# Reading a minibinder interface on a hydrogenase maturation protease

The binder covers a largely nonpolar patch of its target, a hydrogenase maturation protease from a Poribacteria bacterium. The patch spans a helix near the target's C-terminus, the loop after it, and neighboring stretches from earlier in the chain. The binder, 65 residues long, lays two helices across it. All structures and outcomes here are computational predictions, and none comes from an assay.

Target sequence: MVLLIGYGNDLRGDDAAGRLVAQRIRAYDAVAVEVHSVHQLTPEFAEIVAKTDRVVFVDAYVAAEGDPARAVHIARDAPGARLDHVGSPESLLALADCVHGSRPDAWLVTVPAVSFDYGAAPSATTRVGIDDAAVLALGLLAGMPVTSDEGSAVCTR

Starting binder: DEEEEEEEEEEEKSKRTKLSLIKRLVKYIVKLMKKLAKGDDDDDEEIIKEIIMQITILVLIIKMN

Modelled complex:
Amino acid sequence: MVLLIGYGNDLRGDDAAGRLVAQRIRAYDAVAVEVHSVHQLTPEFAEIVAKTDRVVFVDAYVAAEGDPARAVHIARDAPGARLDHVGSPESLLALADCVHGSRPDAWLVTVPAVSFDYGAAPSATTRVGIDDAAVLALGLLAGMPVTSDEGSAVCTR
Amino acid sequence: DEEEEEEEEEEEKSKRTKLSLIKRLVKYIVKLMKKLAKGDDDDDEEIIKEIIMQITILVLIIKMN
């Protein structure tokens, strides 16, 4: 079983992008792929994260028009000082490992976000990014890693 | 730095990326099928589970626009 968790604030324009990727994939209702679309990561996910073989998190990142979707591998060297869970993939993975003794291979896919206006529909850049991120996320869930020359992705919230 | 050659290239790149992923998945599925066909019975159930999952994800990628 593989896990996808898309998160973000759907009242703030492009910040909904992670949720929209998750909703697109969830619509196919594939038994092998567990999908969650949520406002934020919470400690309650630690158990299911610990039970999966691979997890992909999907979030937005602050970007310029035309910037691409990205994928970043989440390294296993997370220190225990991050167990105070601040809603990040790294802290959730550390909690899963600490409490349930298991930590899956994990990736963060980020969608470019250029507009955060309250109640706004996704920008053109974000809509293209959602399409590309869905394909990237599915490839990572299949165990097909991508080459990333970028450092860690920076995500708002 | 982004190269601002032509914006139509961006749609072509996205299609090539998707096709490249499909080709990688098919090659991996074929590799798993060949491994199963060699009659190494130690891992057959795990190989079959992996093939099924890979086919499921391949179908999802193909069905997405």
């Amino acid at each position: 079983m593989v896990l996808l968790i898309g998160y973000g604030n759907d009242l703030r324009g492009d910040d909904a992008a992670g949720r929209l990727v998750a909703q697109r994939i969830r619509a196919y209702d594939a038994v092998a792929v567990e999908v969650h679309s949520v406002h934020q990561l919470t400690p309650e996910f630690a158990e299911i994260v610990a039970k999966t073989d691979r997890v992909v998190f999907v979030d937005a990142y602050v970007a310029a028009e035309g910037d691409p979707a990205r994928a970043v591998h989440i390294a296993r060297d997370a220190p225990g000082a991050r167990l105070d869970h601040v809603g990040s993939p790294e802290s959730l993975l550390a909690l899963a490992d600490c409490v349930h003794g298991s930590r899956p291979d994990a990736w963060l896919v980020t969608v470019p976000a250029v507009s955060f206006d309250y109640g706004a529909a996704p920008s053109a850049t974000t809509r293209v990014g959602i399409d590309d991120a869905a394909v990237l996320a599915l490839g990572l869930l299949a165990g097909m890693p991508v080459t990333s020359d970028e450092g860690s992705a920076v995500c708002t919230r | 730095d982004e190269e601002e050659e032509e914006e139509e290239e961006e749609e072509e790149k996205s299609k090539r990326t998707k096709l490249s992923l499909i080709k990688r998945l098919v090659k991996y599925i074929v590799k798993l099928m060949k491994k199963l066909a060699k009659g190494d019975d130690d891992d057959d159930e795990e190989i079959i589970k992996e093939i099924i999952m890979q086919i499921t994800i391949l179908v999802l990628i193909i069905k997405m626009n």

Each design is compared with the parent sequence, meaning the best one so far.

## The strand contact and the first helix

Design 1 changes methionine 53 to isoleucine, in the binder's second helix, where Met53 rests against the target's strand residue Val2. What does this do to affinity?

Prediction: It raises it, and this becomes the parent sequence. Ile53 keeps the Val2 contact, while binder Thr56 gains target Ala32 and binder Leu21 loses target Val135. A compact, branched side chain may seat the helix better.

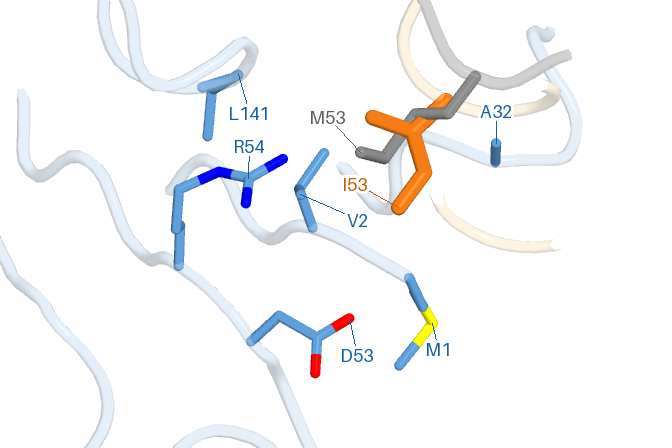
Methionine 53 to isoleucine near target Val2, Ala32 and Leu141, with the old side chain gray, the new one orange and target residues blue. In every panel, a dashed line is a polar contact in that particular model; the text counts only contacts that most of the models share.

Design 2 changes glutamate 11 to leucine, at a first-helix position with no lasting target contact. Should it bind worse than the parent sequence?

Prediction: No, about the same, so the parent stays. Leu11 makes no lasting contact either, which probably leaves its nonpolar surface nothing to bury against.

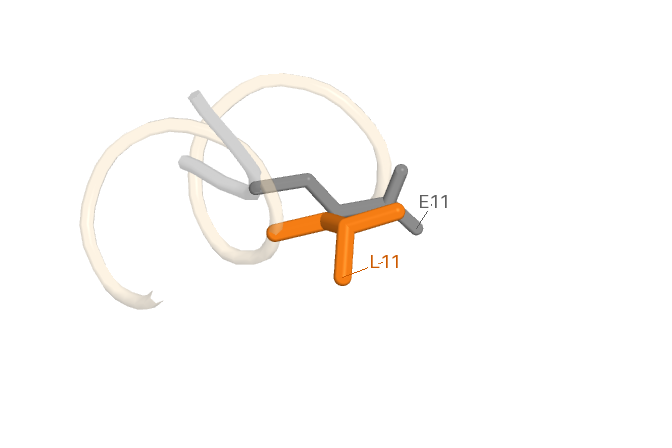
Glutamate 11 to leucine, with no target residue near enough to draw.

Design 3 changes leucine 21 to methionine, isoleucine 53 to leucine and isoleucine 61 to valine. Leu21 touches target Gly139 and Met144, Ile53 touches Val2, and Ile61 touches Leu138. Does this improve binding?

Prediction: No, it makes binding worse. All three positions keep their partners and Met21 adds target Val135, but binder Thr56 loses Ala32. Packing along the second helix may loosen, though no single edit can be blamed.

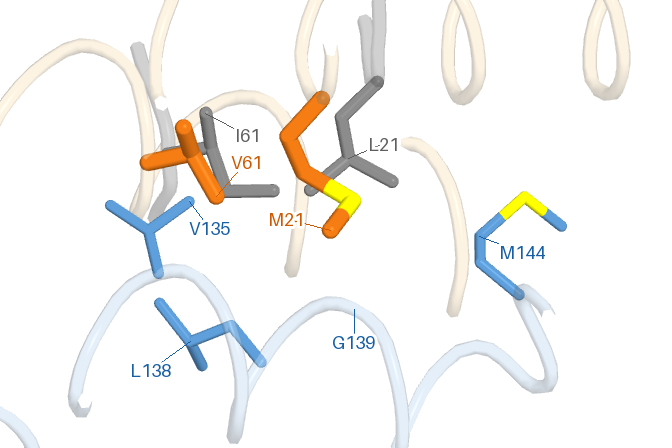
Leucine 21 to methionine and isoleucine 61 to valine, beside target Val135, Leu138, Gly139 and Met144.

Design 4 changes lysine 13 to arginine in the first helix, where Lys13 has no regular partner on the target. What happens to affinity?

Prediction: It is essentially unchanged, and the edit is not kept. Arg13 preserves the positive charge and likewise finds no steady partner.

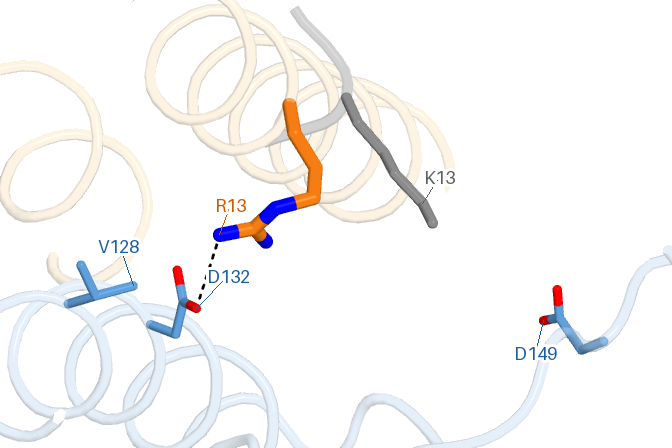
Lysine 13 to arginine near target Val128, Asp132 and Asp149.

## Around target Leu138 and Met144

Design 5 changes lysine 13 to arginine, glutamine 54 to asparagine and methionine 64 to leucine. Lys13 lacks a steady contact, and Gln54 touches target Ala142 and hydrogen bonds to its backbone. Met64, in the binder's tail, lies against target Arg24, Tyr28, Ala134 and Leu138. Is this a neutral change for binding?

Prediction: No, it is beneficial, and all three edits enter the parent sequence. Asn54 keeps the Ala142 interactions with a shorter side chain, while Leu64 retains only Arg24 and Ala134. In the first helix, Leu21 trades target Met144 for Val135, and binder Tyr28 gains target Pro145 as binder Arg24 loses its hydrogen bond there. Arg13 alone is neutral, so the gain probably involves position 54, position 64 or both.

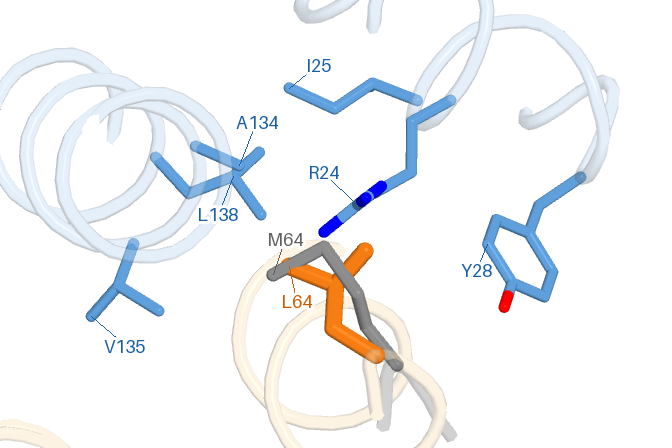
Methionine 64 to leucine among target Arg24, Tyr28, Ala134 and Leu138.

Design 6 changes leucine 25 to tyrosine, where the first helix presses Leu25 against target Met144. What does this do to affinity?

Prediction: It reduces it sharply, and no reliable bound arrangement emerges. The likely reason is that a rigid ring with a polar hydroxyl cannot fit the nonpolar space leucine occupies.

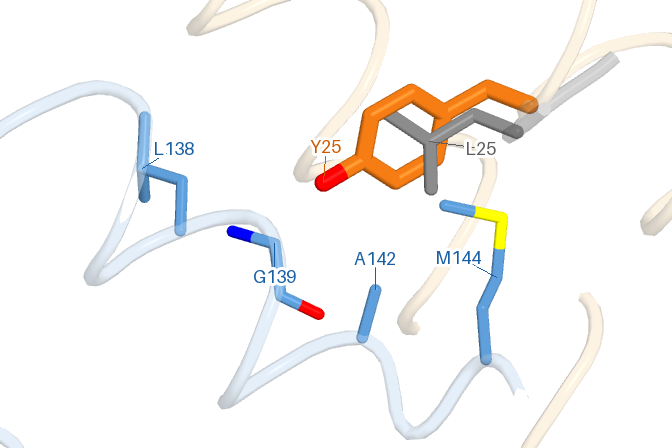
Leucine 25 to tyrosine near target Leu138, Gly139, Ala142 and Met144.

Design 7 changes tyrosine 28 to leucine, leucine 60 to isoleucine and lysine 63 to glutamate. Binder Tyr28 covers target Met144 and Pro145, and Leu60 touches target Tyr28, Ala30 and Leu138. Lys63 leans on target Tyr28 and hydrogen bonds to it through its own backbone. Should this variant bind worse than the parent sequence?

Prediction: Yes, far worse. Leu28 loses Pro145 and Ile60 loses Ala30, while Glu63 keeps the old interactions. Thinner packing at both sites could explain the drop, although the charge reversal may also contribute.

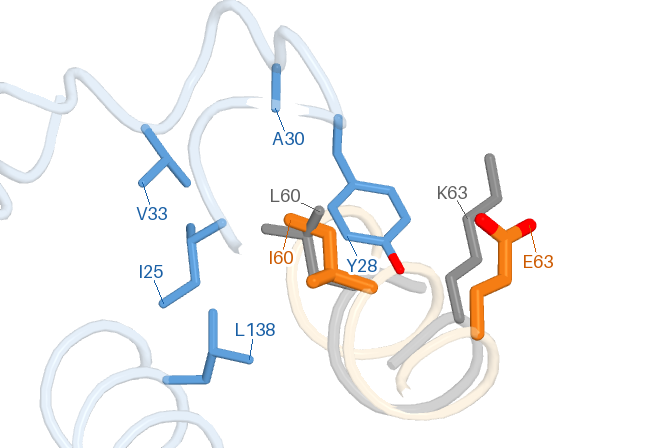
Leucine 60 to isoleucine and lysine 63 to glutamate, near target Tyr28, Ala30 and Leu138.

Design 8 changes glutamate 50 to proline, isoleucine 61 to phenylalanine and lysine 63 to tyrosine, all in the second helix. Glu50 forms a salt bridge with target Arg54 but sits near the like-charged Asp53. Ile61 touches target Leu138, and Lys63 touches target Tyr28. Does this improve binding?

Prediction: No, it makes binding much worse, with no dependable placement on the target. Proline removes the salt bridge and tends to disrupt helices, and the new rings may crowd the interface. These possibilities cannot be separated.

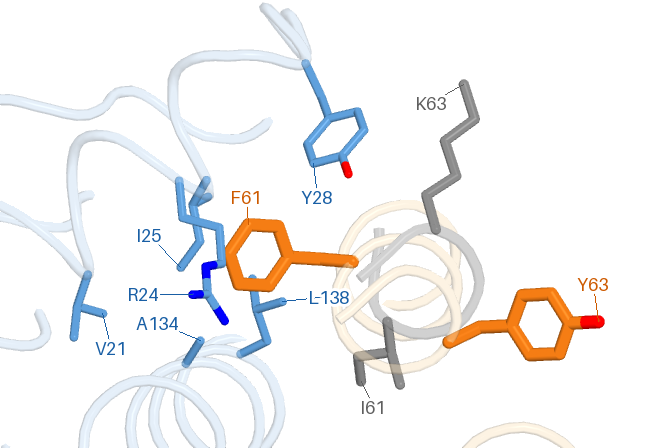
Isoleucine 61 to phenylalanine and lysine 63 to tyrosine, overlaid on the parent's pose near target Arg24, Tyr28 and Leu138.

Design 9 changes leucine 25 to methionine, glutamate 50 to tryptophan and isoleucine 61 to methionine. The old residues meet target Met144, Arg54 and Leu138, respectively. What happens to affinity?

Prediction: It falls. Met25 keeps Met144, Met61 adds target Val135, and Trp50 spreads over target Val2, Asp53 and Ala142. Binder Lys49 also settles against Asp53. The added contact may fail to repay the lost salt bridge and the cost of ordering flexible methionines.

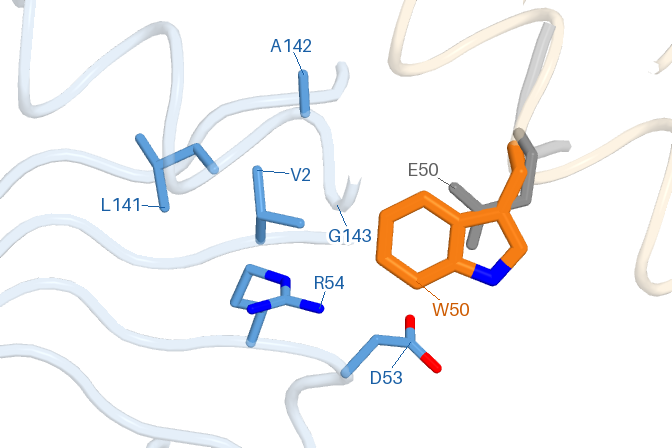
Glutamate 50 to tryptophan near target Val2, Asp53, Arg54 and Ala142.

Design 10 changes tyrosine 28 to histidine, replacing the binder ring that lies over target Met144 and Pro145. Is this neutral for binding?

Prediction: No, it is detrimental. His28 keeps Met144 but loses Pro145, and binder Asn54 stops packing against Ala142. Binder Leu21 regains Met144 and binder Arg24 regains its hydrogen bond to Pro145, apparently without compensating. The smaller, more polar ring probably covers this loop less well.

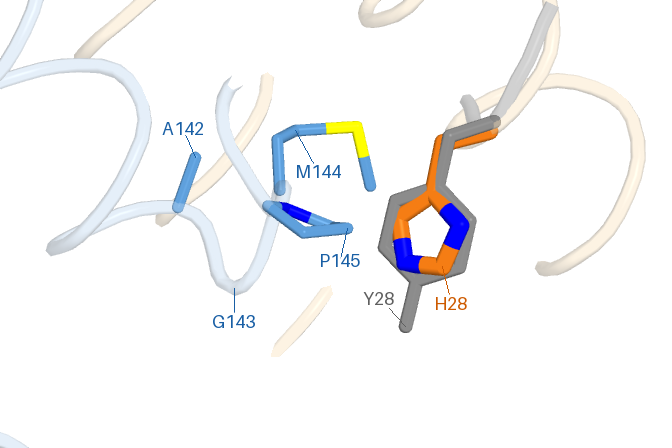
Tyrosine 28 to histidine beside target Gly143, Met144 and Pro145.

## Along the second helix

Design 11 changes lysine 18 to phenylalanine, isoleucine 57 to valine and leucine 60 to valine. Lys18, in the first helix, only grazes target Val135. Ile57 sits against target Leu138, Leu141 and Ala142, and Leu60 against target Tyr28, Ala30 and Leu138. What does this do to affinity?

Prediction: It reduces it greatly. Phe18 finds no steady partner, Val57 loses Leu141 and Val60 loses Ala30. Although binder Thr56 picks up Ala30 and Leu64 reaches target Tyr28, the valines plausibly leave the center underfilled.

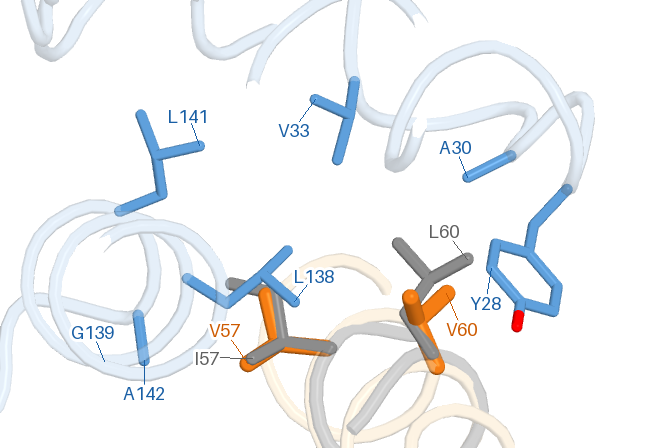
Leucine 60 to valine and isoleucine 57 to valine, near target Tyr28, Ala30, Leu138 and Leu141.

Design 12 changes lysine 49 to arginine, where Lys49 forms a salt bridge with target Asp53. Should it bind worse than the parent sequence?

Prediction: No, about the same, and the parent stays. Arg49 keeps the bridge, suggesting that either positive side chain serves. A new bridge between binder Arg24 and target Glu150 brings no evident gain.

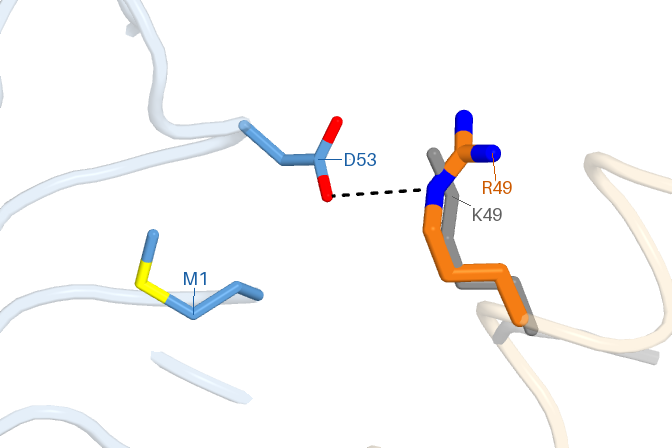
Lysine 49 to arginine near target Met1 and Asp53.

Design 13 changes tyrosine 28 to arginine, glutamate 50 to tyrosine and isoleucine 57 to lysine. Binder Tyr28 covers target Met144 and Pro145, Glu50 pairs with target Arg54, and Ile57 meets Leu138, Leu141 and Ala142. Does this improve binding?

Prediction: No, binding is far worse, and the complex has no convincing arrangement. Putting charges against two nonpolar sites while removing a salt bridge is probably costly, though each edit's share is unknown.

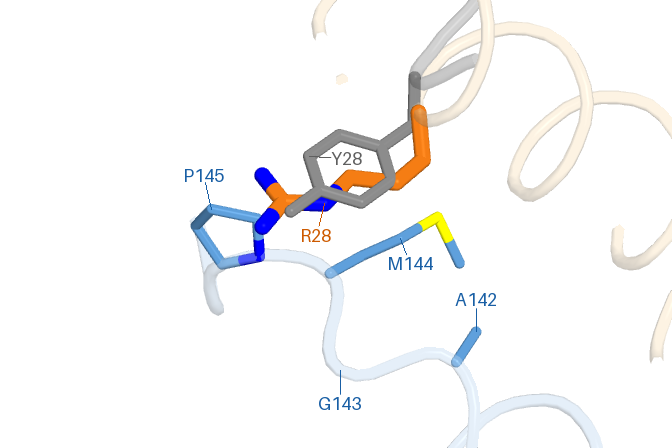
Tyrosine 28 to arginine, overlaid on the parent's pose near target Met144 and Pro145.

Design 14 changes isoleucine 53 to leucine, isoleucine 61 to valine and leucine 64 to methionine. Ile53 touches target Val2, Ile61 touches Leu138, and Leu64 touches target Arg24 and Ala134. What happens to affinity?

Prediction: It stays about level, so the parent is retained. Leu53 and Val61 keep their partners, and Met64 adds target Tyr28 and Leu138. Binder Thr17 and Tyr28 gain target Val135 and Gly143, respectively, while Thr56 loses Ala32, Leu60 loses Ala30 and Lys63 loses its hydrogen bond. Gains and losses may cancel.

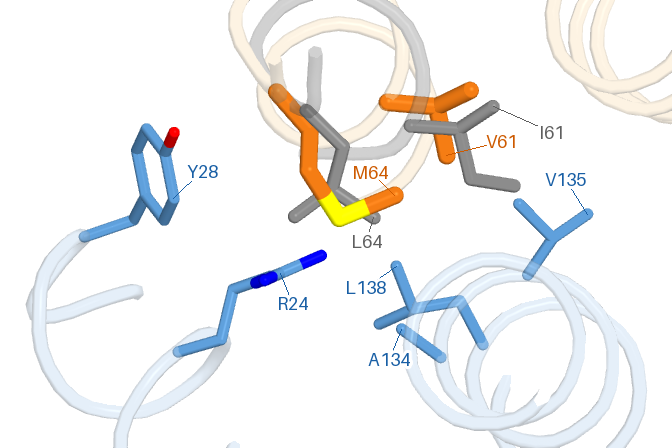
Leucine 64 to methionine and isoleucine 61 to valine, near target Arg24, Tyr28, Ala134 and Leu138.

Design 15 changes glutamate 50 to leucine, asparagine 54 to threonine and isoleucine 57 to lysine. Glu50 pairs with target Arg54, Asn54 hydrogen bonds to Ala142, and Ile57 nestles against Leu138, Leu141 and Ala142. Is this neutral for binding?

Prediction: No, it is strongly detrimental, leaving the binder without a well-defined position. A buried lysine is again a suspect, but as in design 13, Glu50 is lost at the same time.

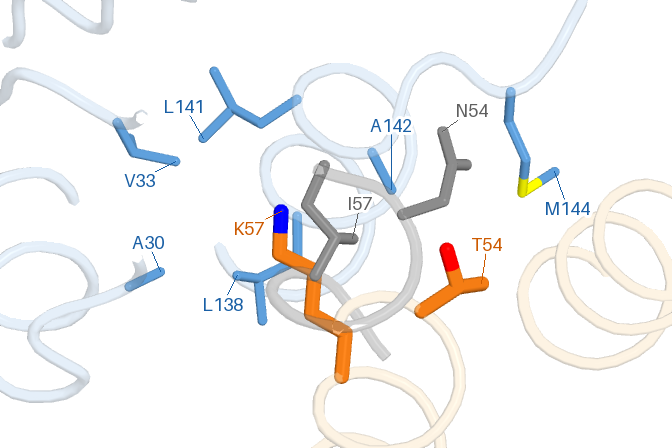
Isoleucine 57 to lysine and asparagine 54 to threonine, near target Leu138, Leu141 and Ala142.

## Where the first helix meets the target helix

Design 16 changes glutamate 10 to leucine, threonine 17 to leucine and leucine 21 to methionine. Glu10 just brushes target Val128, Thr17 has no steady contact, and Leu21 touches target Val135 and Gly139. What does this do to affinity?

Prediction: It raises it, and the edits are kept. Leu10 meets target Gly66, Ala124 and Val128, Leu17 meets Asp132, Val135 and Leu136, and Met21 keeps the old partners. Binder Glu7 gains target Ala124 and a salt bridge with Arg127. Unlike Leu11 in design 2, these leucines reach the target and probably extend the buried surface, though neither is tested alone.

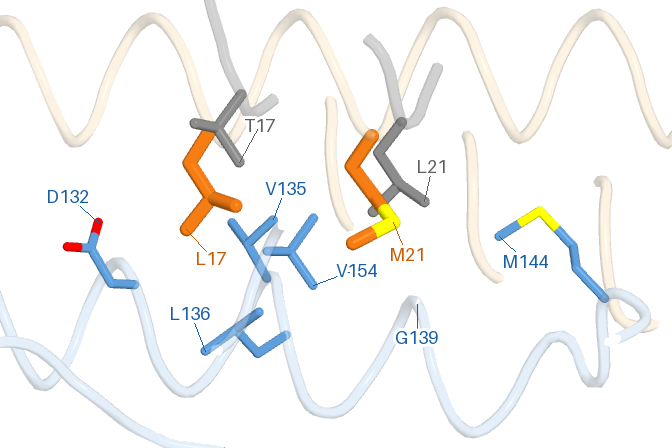
Leucine 21 to methionine and threonine 17 to leucine, along target Asp132, Val135, Leu136 and Gly139.

## What this target wants

Design 16 is the best overall, carrying the edits of designs 1, 5 and 16. It has a confidently modelled interface and is predicted to bind far better than the starting binder.

Final binder: DEEEEEEEELEERSKRLKLSMIKRLVKYIVKLMKKLAKGDDDDDEEIIKEIIINITILVLIIKLN

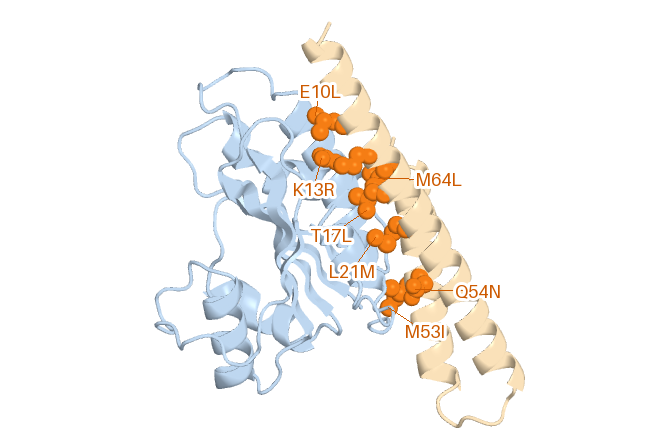
The final complex, with the target pale blue, the binder pale orange and side chains that differ from the start shown as orange spheres.

The predictions favor a nonpolar center, with binder Ile57, Leu60 and Ile61 around target Leu138, and Ile53 against Val2. On the first helix, they favor leucines at 10 and 17 with Met21 along the target helix, Leu25 against Met144, and a tyrosine at 28 spanning Met144 and Pro145. Positions 53, 61 and 64 show some tolerance for similar nonpolar side chains.

Around this center, the favored design places polar groups beside partners: binder Glu7 with target Arg127, Arg13 with the Gly66 backbone, Ser14 with Asp132, Lys49 with Asp53, Glu50 with Arg54, and Asn54 with the Ala142 backbone.

Single edits argue against tyrosine at binder position 25 and histidine at 28. With less certainty, combined edits argue against charge at 28 or 57, shrinking 57 or 60, a ring at 61, and replacing Glu50. Nonpolar side chains are predicted to help where they reach the target and fit the space available.